# Nanobody design against a Flavobacteriaceae RNA-binding protein

Target, an RNA-binding protein from a Flavobacteriaceae bacterium (possibly a single domain): MTKNYKIKKVSSVIKDIINQEQLIDGINNIKVINSWKKIVGKNIISYTTNMKFINGNLHIKLKSAPLRNELNFNKQNLLNEINEDLKEKIVKKIIFN

Starting nanobody, numbered sequentially along the chain: QVQLVESGGGLVQAGGSLRLSCAASGRILSRENNGWFRQAPGKEREFVAVVFGGLGGTDYAHSVKGRFTISRDNAKNTVYLQMNSLKPEDTAVYYCAVTNNFLNILEFDYWGQGTQVTVSS

Structure prediction before any mutation:
């Protein structure tokens, strides 16, 4: 069967699974970053130099040490609010650099 | 109900000093984020200074760092902005602001009516 999408090799099925997991990770990254922005507001975002979400960890880099220290002091409350906004426990930890 | 009343504004010559006060009623300032903002005519309101409620750290806009000092007197439930070495570009209406929101700690829920500061050359 030429050009046939009815039969897949094992290697092709593995590629499809990996691609689907990468898409789900990308969607969760977007959800988490958008939830963070909504919760902390535009002024904290203006201090933010980098954000990434990987492996359950939300990494936030800020250009203000006093702001970073204050947010880190409140990080458990921030974590709880993000996961409530997402309606599931996607974020395991917030790390301020 | 929360009420914030700024005072201490006025006319001052360049190089001079003013101390602004923000007295609060209906709210305890000592555990909240307290900020000063300013708005010059025709411009957007801009951040000036903050003192954080959790650890008591302070931060400043680059344009005022080294010249302005924010402080809080918990006994008087009052936050201050000491403004030294004033410049004509510091001319604005200055607003006191507070929030008890430990999540969005730079988004302020309550604002005063403002006090005018005019710096003449």
């Amino acid at each position: 069967m030429t050009k046939n999408y009815k039969i897949k090799k094992v290697s092709s099925v593995i590629k499809d699974i990996i691609n689907q997991e990468q898409l789900i990770d990308g969607i969760n990254n977007i959800k988490v970053i958008n939830s963070w922005k909504k919760i902390v507001g535009k002024n904290i975002i203006s201090y933010t130099t980098n954000m990434k979400f990987i492996n359950g960890n939300l990494h936030i880099k800020l250009k203000s040490a006093p702001l970073r220290n204050e947010l880190n002091f409140n990080k458990q409350n921030l974590l709880n609010e993000i996961n409530e906004d997402l309606k599931e426990k996607i974020v395991k930890k917030i790390i301020f650099n | 109900q929360v009420q914030l009343v700024e005072s201490g504004g006025g006319l001052v010559q360049a190089g001079g000093s003013l101390r602004l006060s923000c007295a609060a009623s209906g709210r305890i300032l000592s555990r909240e984020n307290n900020g000063w903002f300013r708005q010059a005519p025709g411009k957007e309101r801009e951040f000036v200074a903050v003192v954080f409620g959790g650890l008591g750290g302070t931060d400043y806009a680059h344009s005022v760092k080294g010249r302005f000092t924010i402080s809080r007197d918990n006994a008087k439930n009052t936050v201050y902005l000491q403004m030294n070495s004033l410049k004509p570009e510091d001319t604005a209406v200055y607003y006191c602001a507070v929030t008890n929101n430990f999540l969005n700690i730079l988004e302020f829920d309550y604002w005063g009516q403002g006090t005018q500061v005019t710096v003449s050359s």

All structures and outcomes below are predictions from a structural model, plausible but never checked by experiment.

## 1. N104K

Following N104K in CDR3, predicted binding to the target was greatly enhanced. The asparagine had touched only the target's V40, whereas the lysine reached both I39 and V40, probably because its long aliphatic stem could lie along these hydrophobic helix residues. Although the binder's E107 gave up a hydrogen bond to the target's N43, this design became the incumbent.

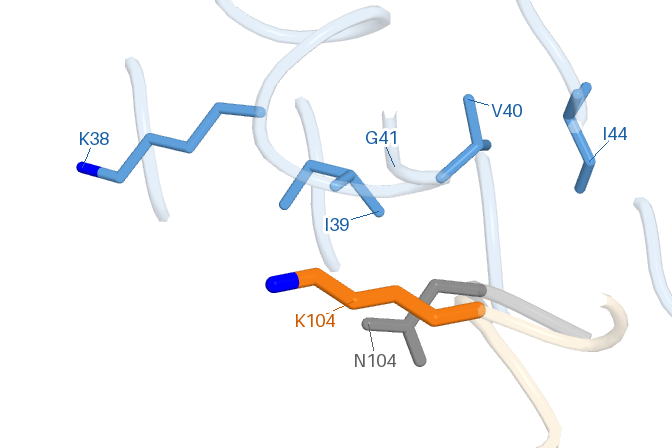
N104K is shown near the target's I39, V40 and G41, with the old side chain gray, the new one orange and target residues blue. Each close-up shows one of several predicted models, with close polar atoms joined by dashes; the text goes by what most predictions agree on, which may be fewer bonds.

## 2. L55E + D59I

Given L55E + D59I in CDR2, the variant was expected to fall far short of the incumbent. L55 had rested against the target's N69 and F73 and made a backbone hydrogen bond to E70. Glutamate held no stable contact, and the neighboring G54 also lost its bond to E70. I59 traded the aspartate's hydrogen bond with the target's S64 for packing against Y47 and L67. Repulsion between E55 and the target's E70 was a plausible cause, but neither mutation was tested alone.

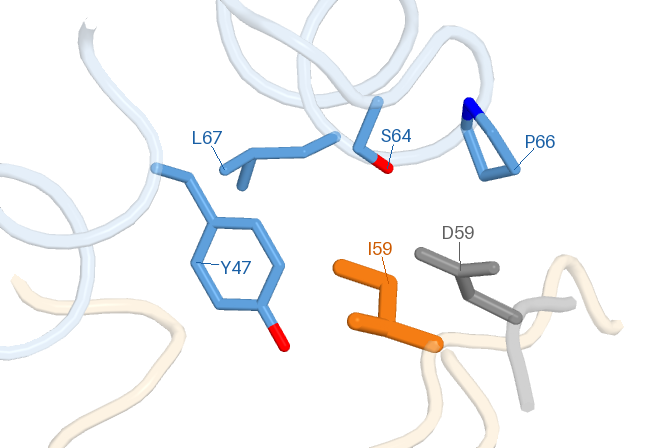
D59I is shown with the target's Y47, S64, P66 and L67.

## 3. L55F

L55F, applied to the incumbent, yielded a looser binder in the model. Phenylalanine kept the backbone bond to the target's E70 and the contact with N69, but lay against E70 instead of F73. In CDR3, E107 lost a hydrogen bond to the backbone of the target's N43. The ring may have been too bulky to sit where leucine had.

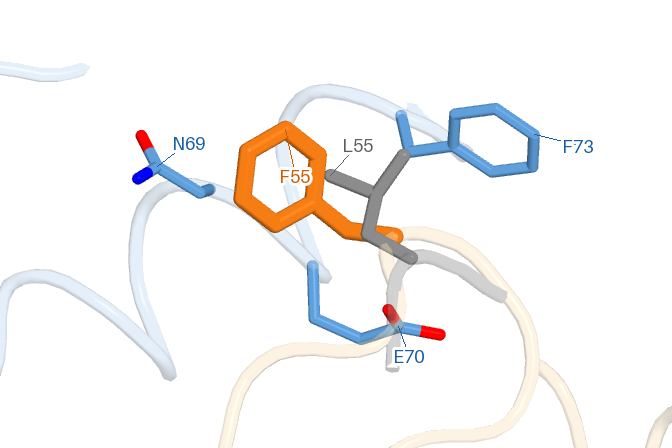
L55F is shown with the target's N69, E70 and F73.

## 4. E107W

Following E107W in CDR3, predicted binding was sharply reduced. Glutamate had touched the target's G41 and hydrogen-bonded to the backbone of K42 and N43, while tryptophan kept only the G41 contact. The binder's L103 also left the target's I39 and L78, and K104 left V40; a new bond from D59 to the target's Y47 did not compensate. A carboxylate can accept hydrogen bonds from backbone amides as an indole cannot, so E107 probably anchored the loop.

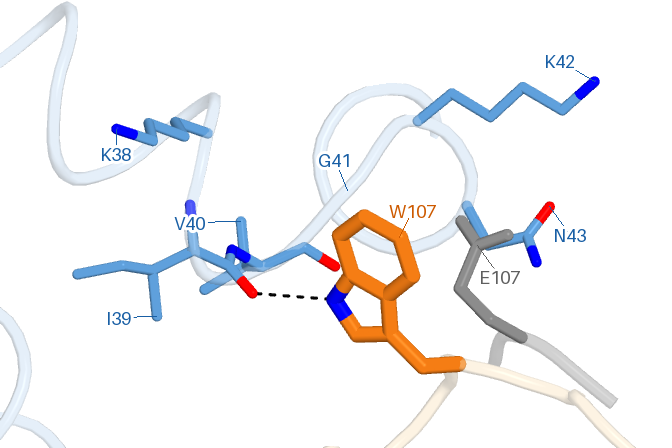
E107W is shown with the target's stretch from K38 to N43.

## 5. T58S

Given T58S in CDR2, the variant was expected to roughly equal the incumbent. Threonine and serine both merely grazed the target's P66, so the missing methyl group apparently had little to do at the interface. T58 was retained.

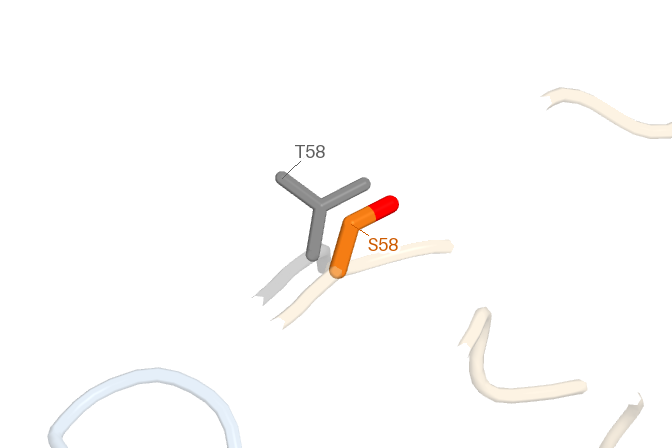
T58S is shown with no target residue near enough to be drawn.

## 6. K104W

K104W yielded a much looser binder in the model. Tryptophan lost the lysine's contacts with the target's I39 and V40 and found no lasting replacement. The binder's L103 also came away from the target's L78, and E107 lost its bond to the N43 backbone. This suggested that the site suited a slender, flexible chain, and that a large hydrophobic ring was no substitute.

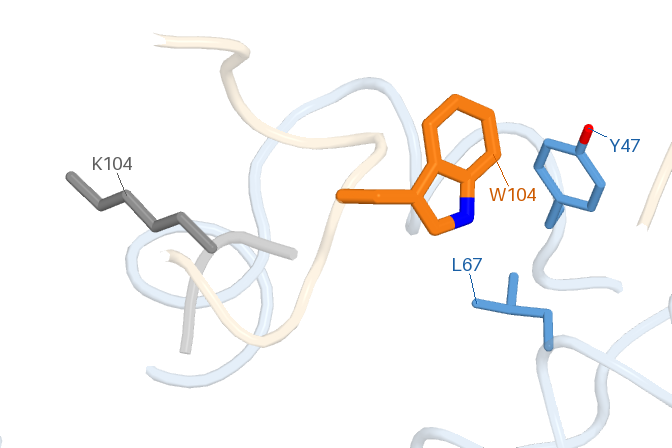
K104W is shown with the target's Y47 and L67, the old binder laid onto the new pose.

## 7. F52I

Following F52I in CDR2, predicted binding was greatly reduced. Phenylalanine had covered the target's P66, L67 and E70. With isoleucine the model could not place the binder reliably, so no new contacts could be read. Isoleucine is also hydrophobic, which pointed to shape as the problem, perhaps its branching next to the backbone.

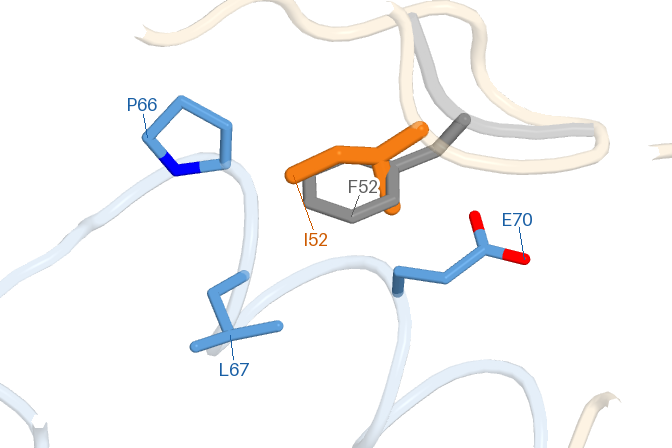
F52I is shown with the target's P66, L67 and E70.

## 8. G54L + F102L

Given G54L + F102L, the variant was expected to surpass the incumbent. In CDR2, L54 kept the glycine's backbone bond to the target's E70 and added packing against E70, F73 and N74, while G53 gained its own backbone bond to E70. In CDR3, F102 had leaned on the target's N77, whereas L102 made a backbone hydrogen bond to N74. Either the extra helix coverage or the new bonds could have helped, and the credit could not be divided. Both mutations entered the incumbent.

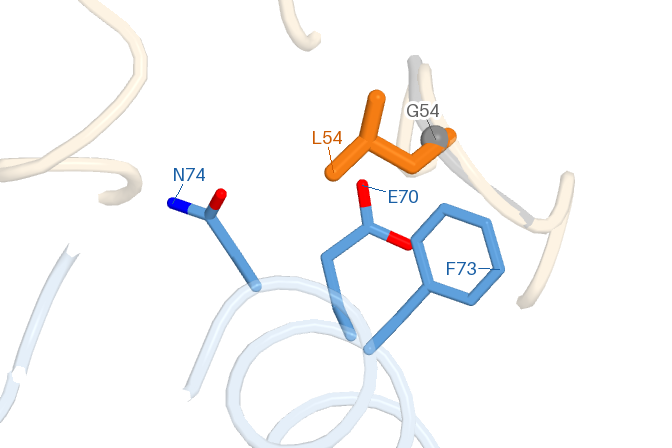
G54L is shown with the target's E70, F73 and N74.

## 9. L54Y + L55T

L54Y + L55T yielded a binder predicted to be about equivalent to the incumbent. Y54 reproduced the leucine's contacts with the target's E70, F73 and N74. T55 kept N69 and the backbone bond to E70 and lost F73, but added packing and hydrogen bonding to E70. The binder's E107 lost its bond to the target's N43 backbone. Gains and losses appeared to balance, and both leucines stayed.

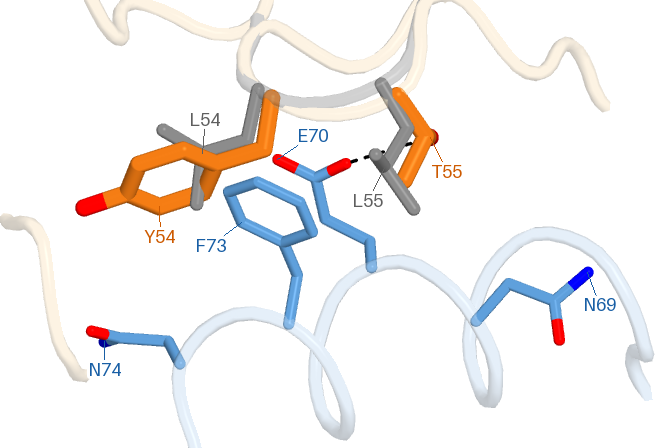
L54Y + L55T is shown with the target's N69, E70, F73 and N74.

## 10. L103V

Following L103V in CDR3, predicted binding was essentially unaltered. Valine kept the leucine's contacts with the target's I39, L78 and E81 and added V40, while the adjacent K104 lost touch with the target's G41. This largely hydrophobic patch seemed to accept either aliphatic side chain, and L103 remained.

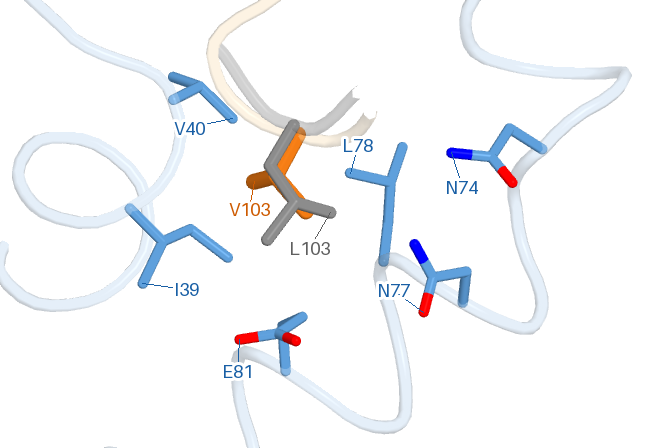
L103V is shown with the target's I39, V40, N74, N77, L78 and E81.

## 11. I105D + L106A

Given I105D + L106A in CDR3, the variant was expected to bind far less well than the incumbent. I105 had sat against the target's L67, E70 and L71, and L106 against N43, I44, Y47 and L67, with a backbone bond to N43. The variant had no dependable docked position. Aspartate would bring a negative charge among leucines and near E70, and alanine would leave much of the neighboring site empty. Either could have been responsible.

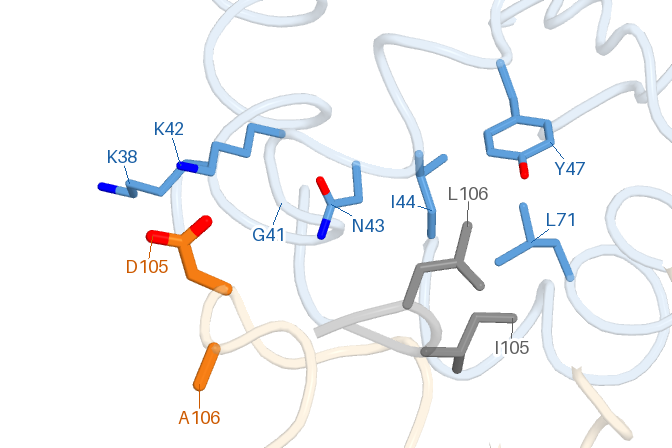
I105D + L106A is shown on the earlier design's pose, near the target's N43, I44, Y47 and L71.

## 12. L54N

L54N yielded a binder on a par with the incumbent in the model. Asparagine kept the backbone bond to the target's E70 and the packing against E70 and F73, but no longer touched N74. It added hydrogen bonding to E70 as the binder's G53 lost its bond there. Polar contact could apparently stand in for some hydrophobic coverage at this position. L54 was kept.

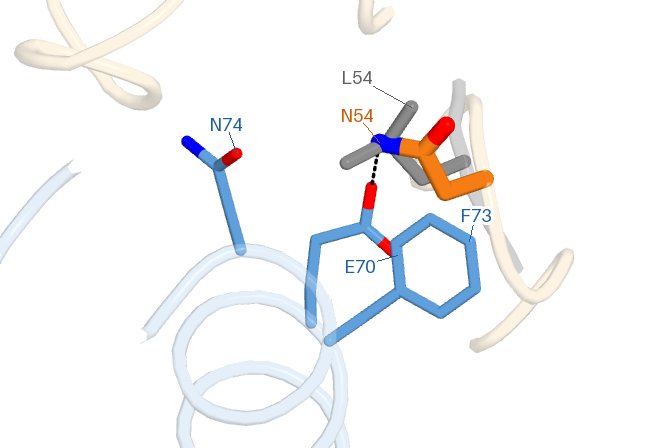
L54N is shown with the target's E70, F73 and N74.

## 13. D59S + L106I

Following D59S + L106I, predicted binding was severely reduced. D59 had hydrogen-bonded to the target's S64, and L106 had fitted among N43, I44, Y47 and L67, but the variant's placement was too uncertain to assign contacts. Serine may have been too short to reach S64, or isoleucine the wrong shape for the leucine's site. The paired mutations left this unresolved.

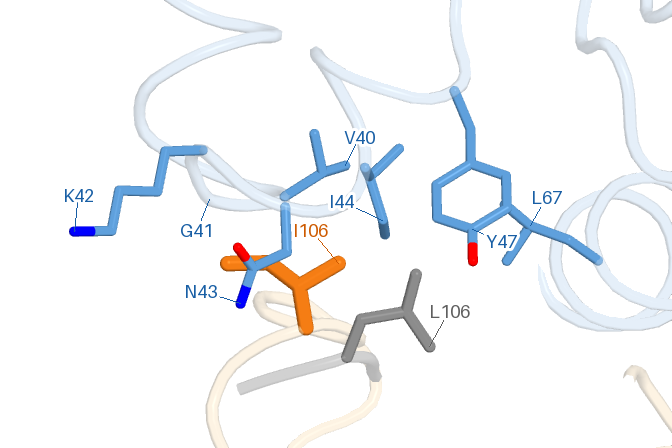
L106I is shown on the earlier design's pose, near the target's N43, I44, Y47 and L67.

## 14. L102K

Given L102K in CDR3, the variant was expected to outperform the incumbent. Both residues made the same backbone hydrogen bond to the target's N74, so the contacts did not explain the gain. Lysine may simply have suited a position where the side chain had no steady partner and could face water. K102 was carried forward.

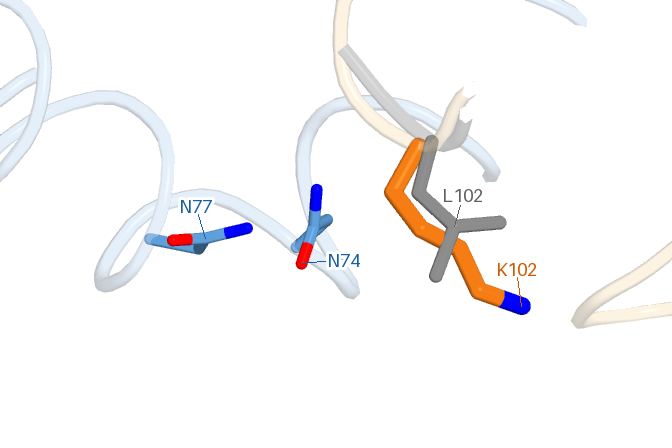
L102K is shown with the target's N74 and N77.

## 15. F52I

F52I, applied to the updated incumbent, yielded a far looser binder in the model. This time contacts could be read: isoleucine kept the target's L67 and E70 but missed P66. The binder's L54 lost its backbone bond to E70 and its packing against E70 and F73. New contacts from L103 to the target's N77 and from I105 to I44 did not offset this. A poor fit at position 52 appeared to unseat the adjoining part of CDR2.

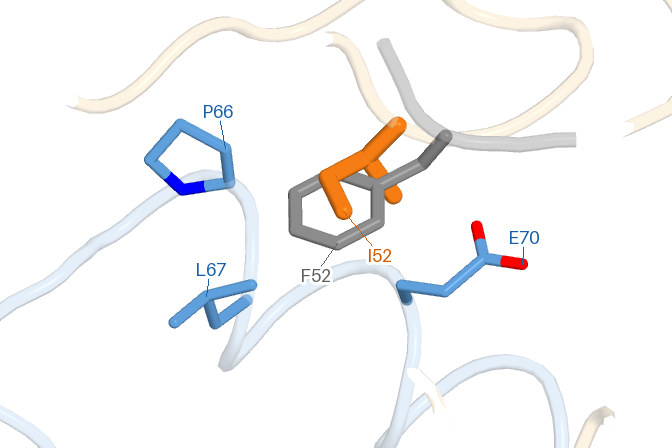
F52I is shown with the target's P66, L67 and E70.

## 16. F52L

Following F52L, predicted binding was about the same. Leucine preserved the phenylalanine's contacts with the target's P66, L67 and E70. In CDR3, L103 gained the target's N77, I105 exchanged L67 for I44, E107 gained a hydrogen bond to N43, and K104 lost G41. Aromaticity therefore seemed unnecessary at position 52. Leucine, like phenylalanine, branches farther from the backbone than isoleucine, which may have let it reach P66. F52 stayed in place.

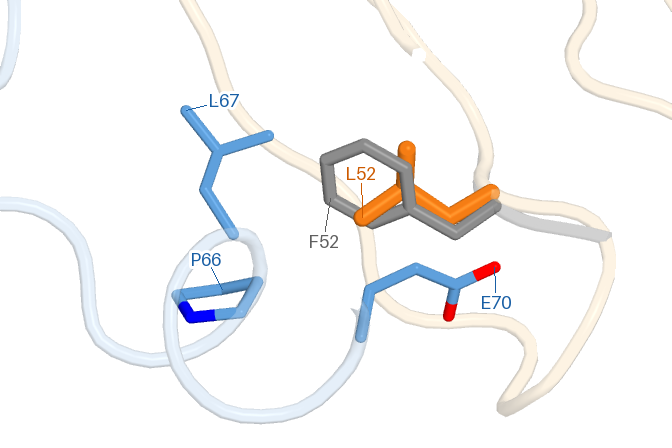
F52L is shown with the target's P66, L67 and E70.

## 17. L55T

Given L55T alone, the variant was expected to match the incumbent. Threonine kept the backbone bond to the target's E70 and the contact with F73, lost N69, and added packing and hydrogen bonding to E70. The binder's L54 also picked up the target's N74, and D59 picked up P66. A small hydroxyl-bearing residue apparently served as well as leucine, and the mutation was not adopted.

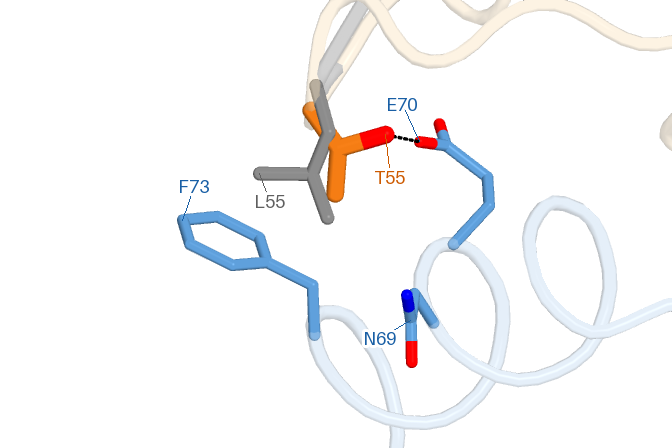
L55T is shown with the target's N69, E70 and F73.

## The resulting design and the target's preferences

The best design overall came from design 14 and differed from the start by G54L + F102K + N104K. It was predicted to bind far better than the starting nanobody, and its interface was modelled with confidence.

Final sequence: QVQLVESGGGLVQAGGSLRLSCAASGRILSRENNGWFRQAPGKEREFVAVVFGLLGGTDYAHSVKGRFTISRDNAKNTVYLQMNSLKPEDTAVYYCAVTNNKLKILEFDYWGQGTQVTVSS

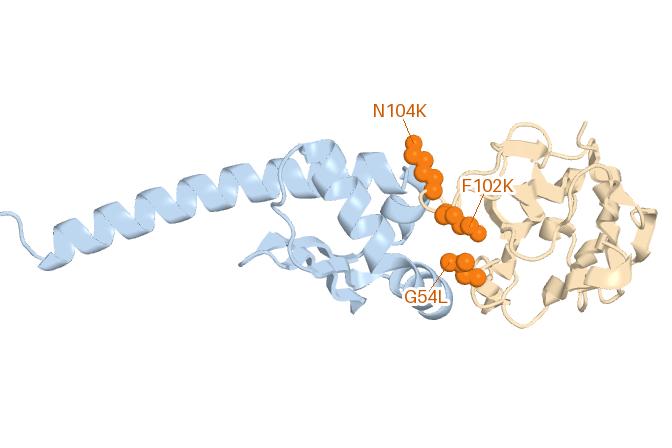
The whole final complex is shown with the target pale blue, the binder pale orange and the side chains that differ from the start as orange spheres.

In CDR3, the predictions favored an aliphatic core with charged residues around it. Leucine or valine at 103 served against the target's I39, L78 and E81, while I105 and L106 covered I44, Y47, L67 and L71. Lysine at 104, lying along the target's I39 and V40, gave the largest predicted gain, and lysine also beat leucine at 102, where the contact ran through the backbone. E107 supplied hydrogen bonds to the target's K42 and N43 backbone.

In CDR2, the predictions favored phenylalanine or leucine at 52, against the target's P66, L67 and E70, and intact backbone bonds from 54 and 55 to E70. Side chains had more freedom at those two positions: leucine and asparagine were comparable at 54, as was tyrosine when paired with T55, and leucine or threonine suited 55. Position 58 accepted threonine or serine.

The predictions argued against tryptophan at 104 or 107, isoleucine at 52 and phenylalanine at 55. L55E, D59I, D59S, I105D, L106A and L106I appeared only in pairs that fared much worse, so their individual effects remained unknown. On that evidence, the cautious choice was to preserve D59, I105 and L106 and to keep acidic side chains away from the target's E70.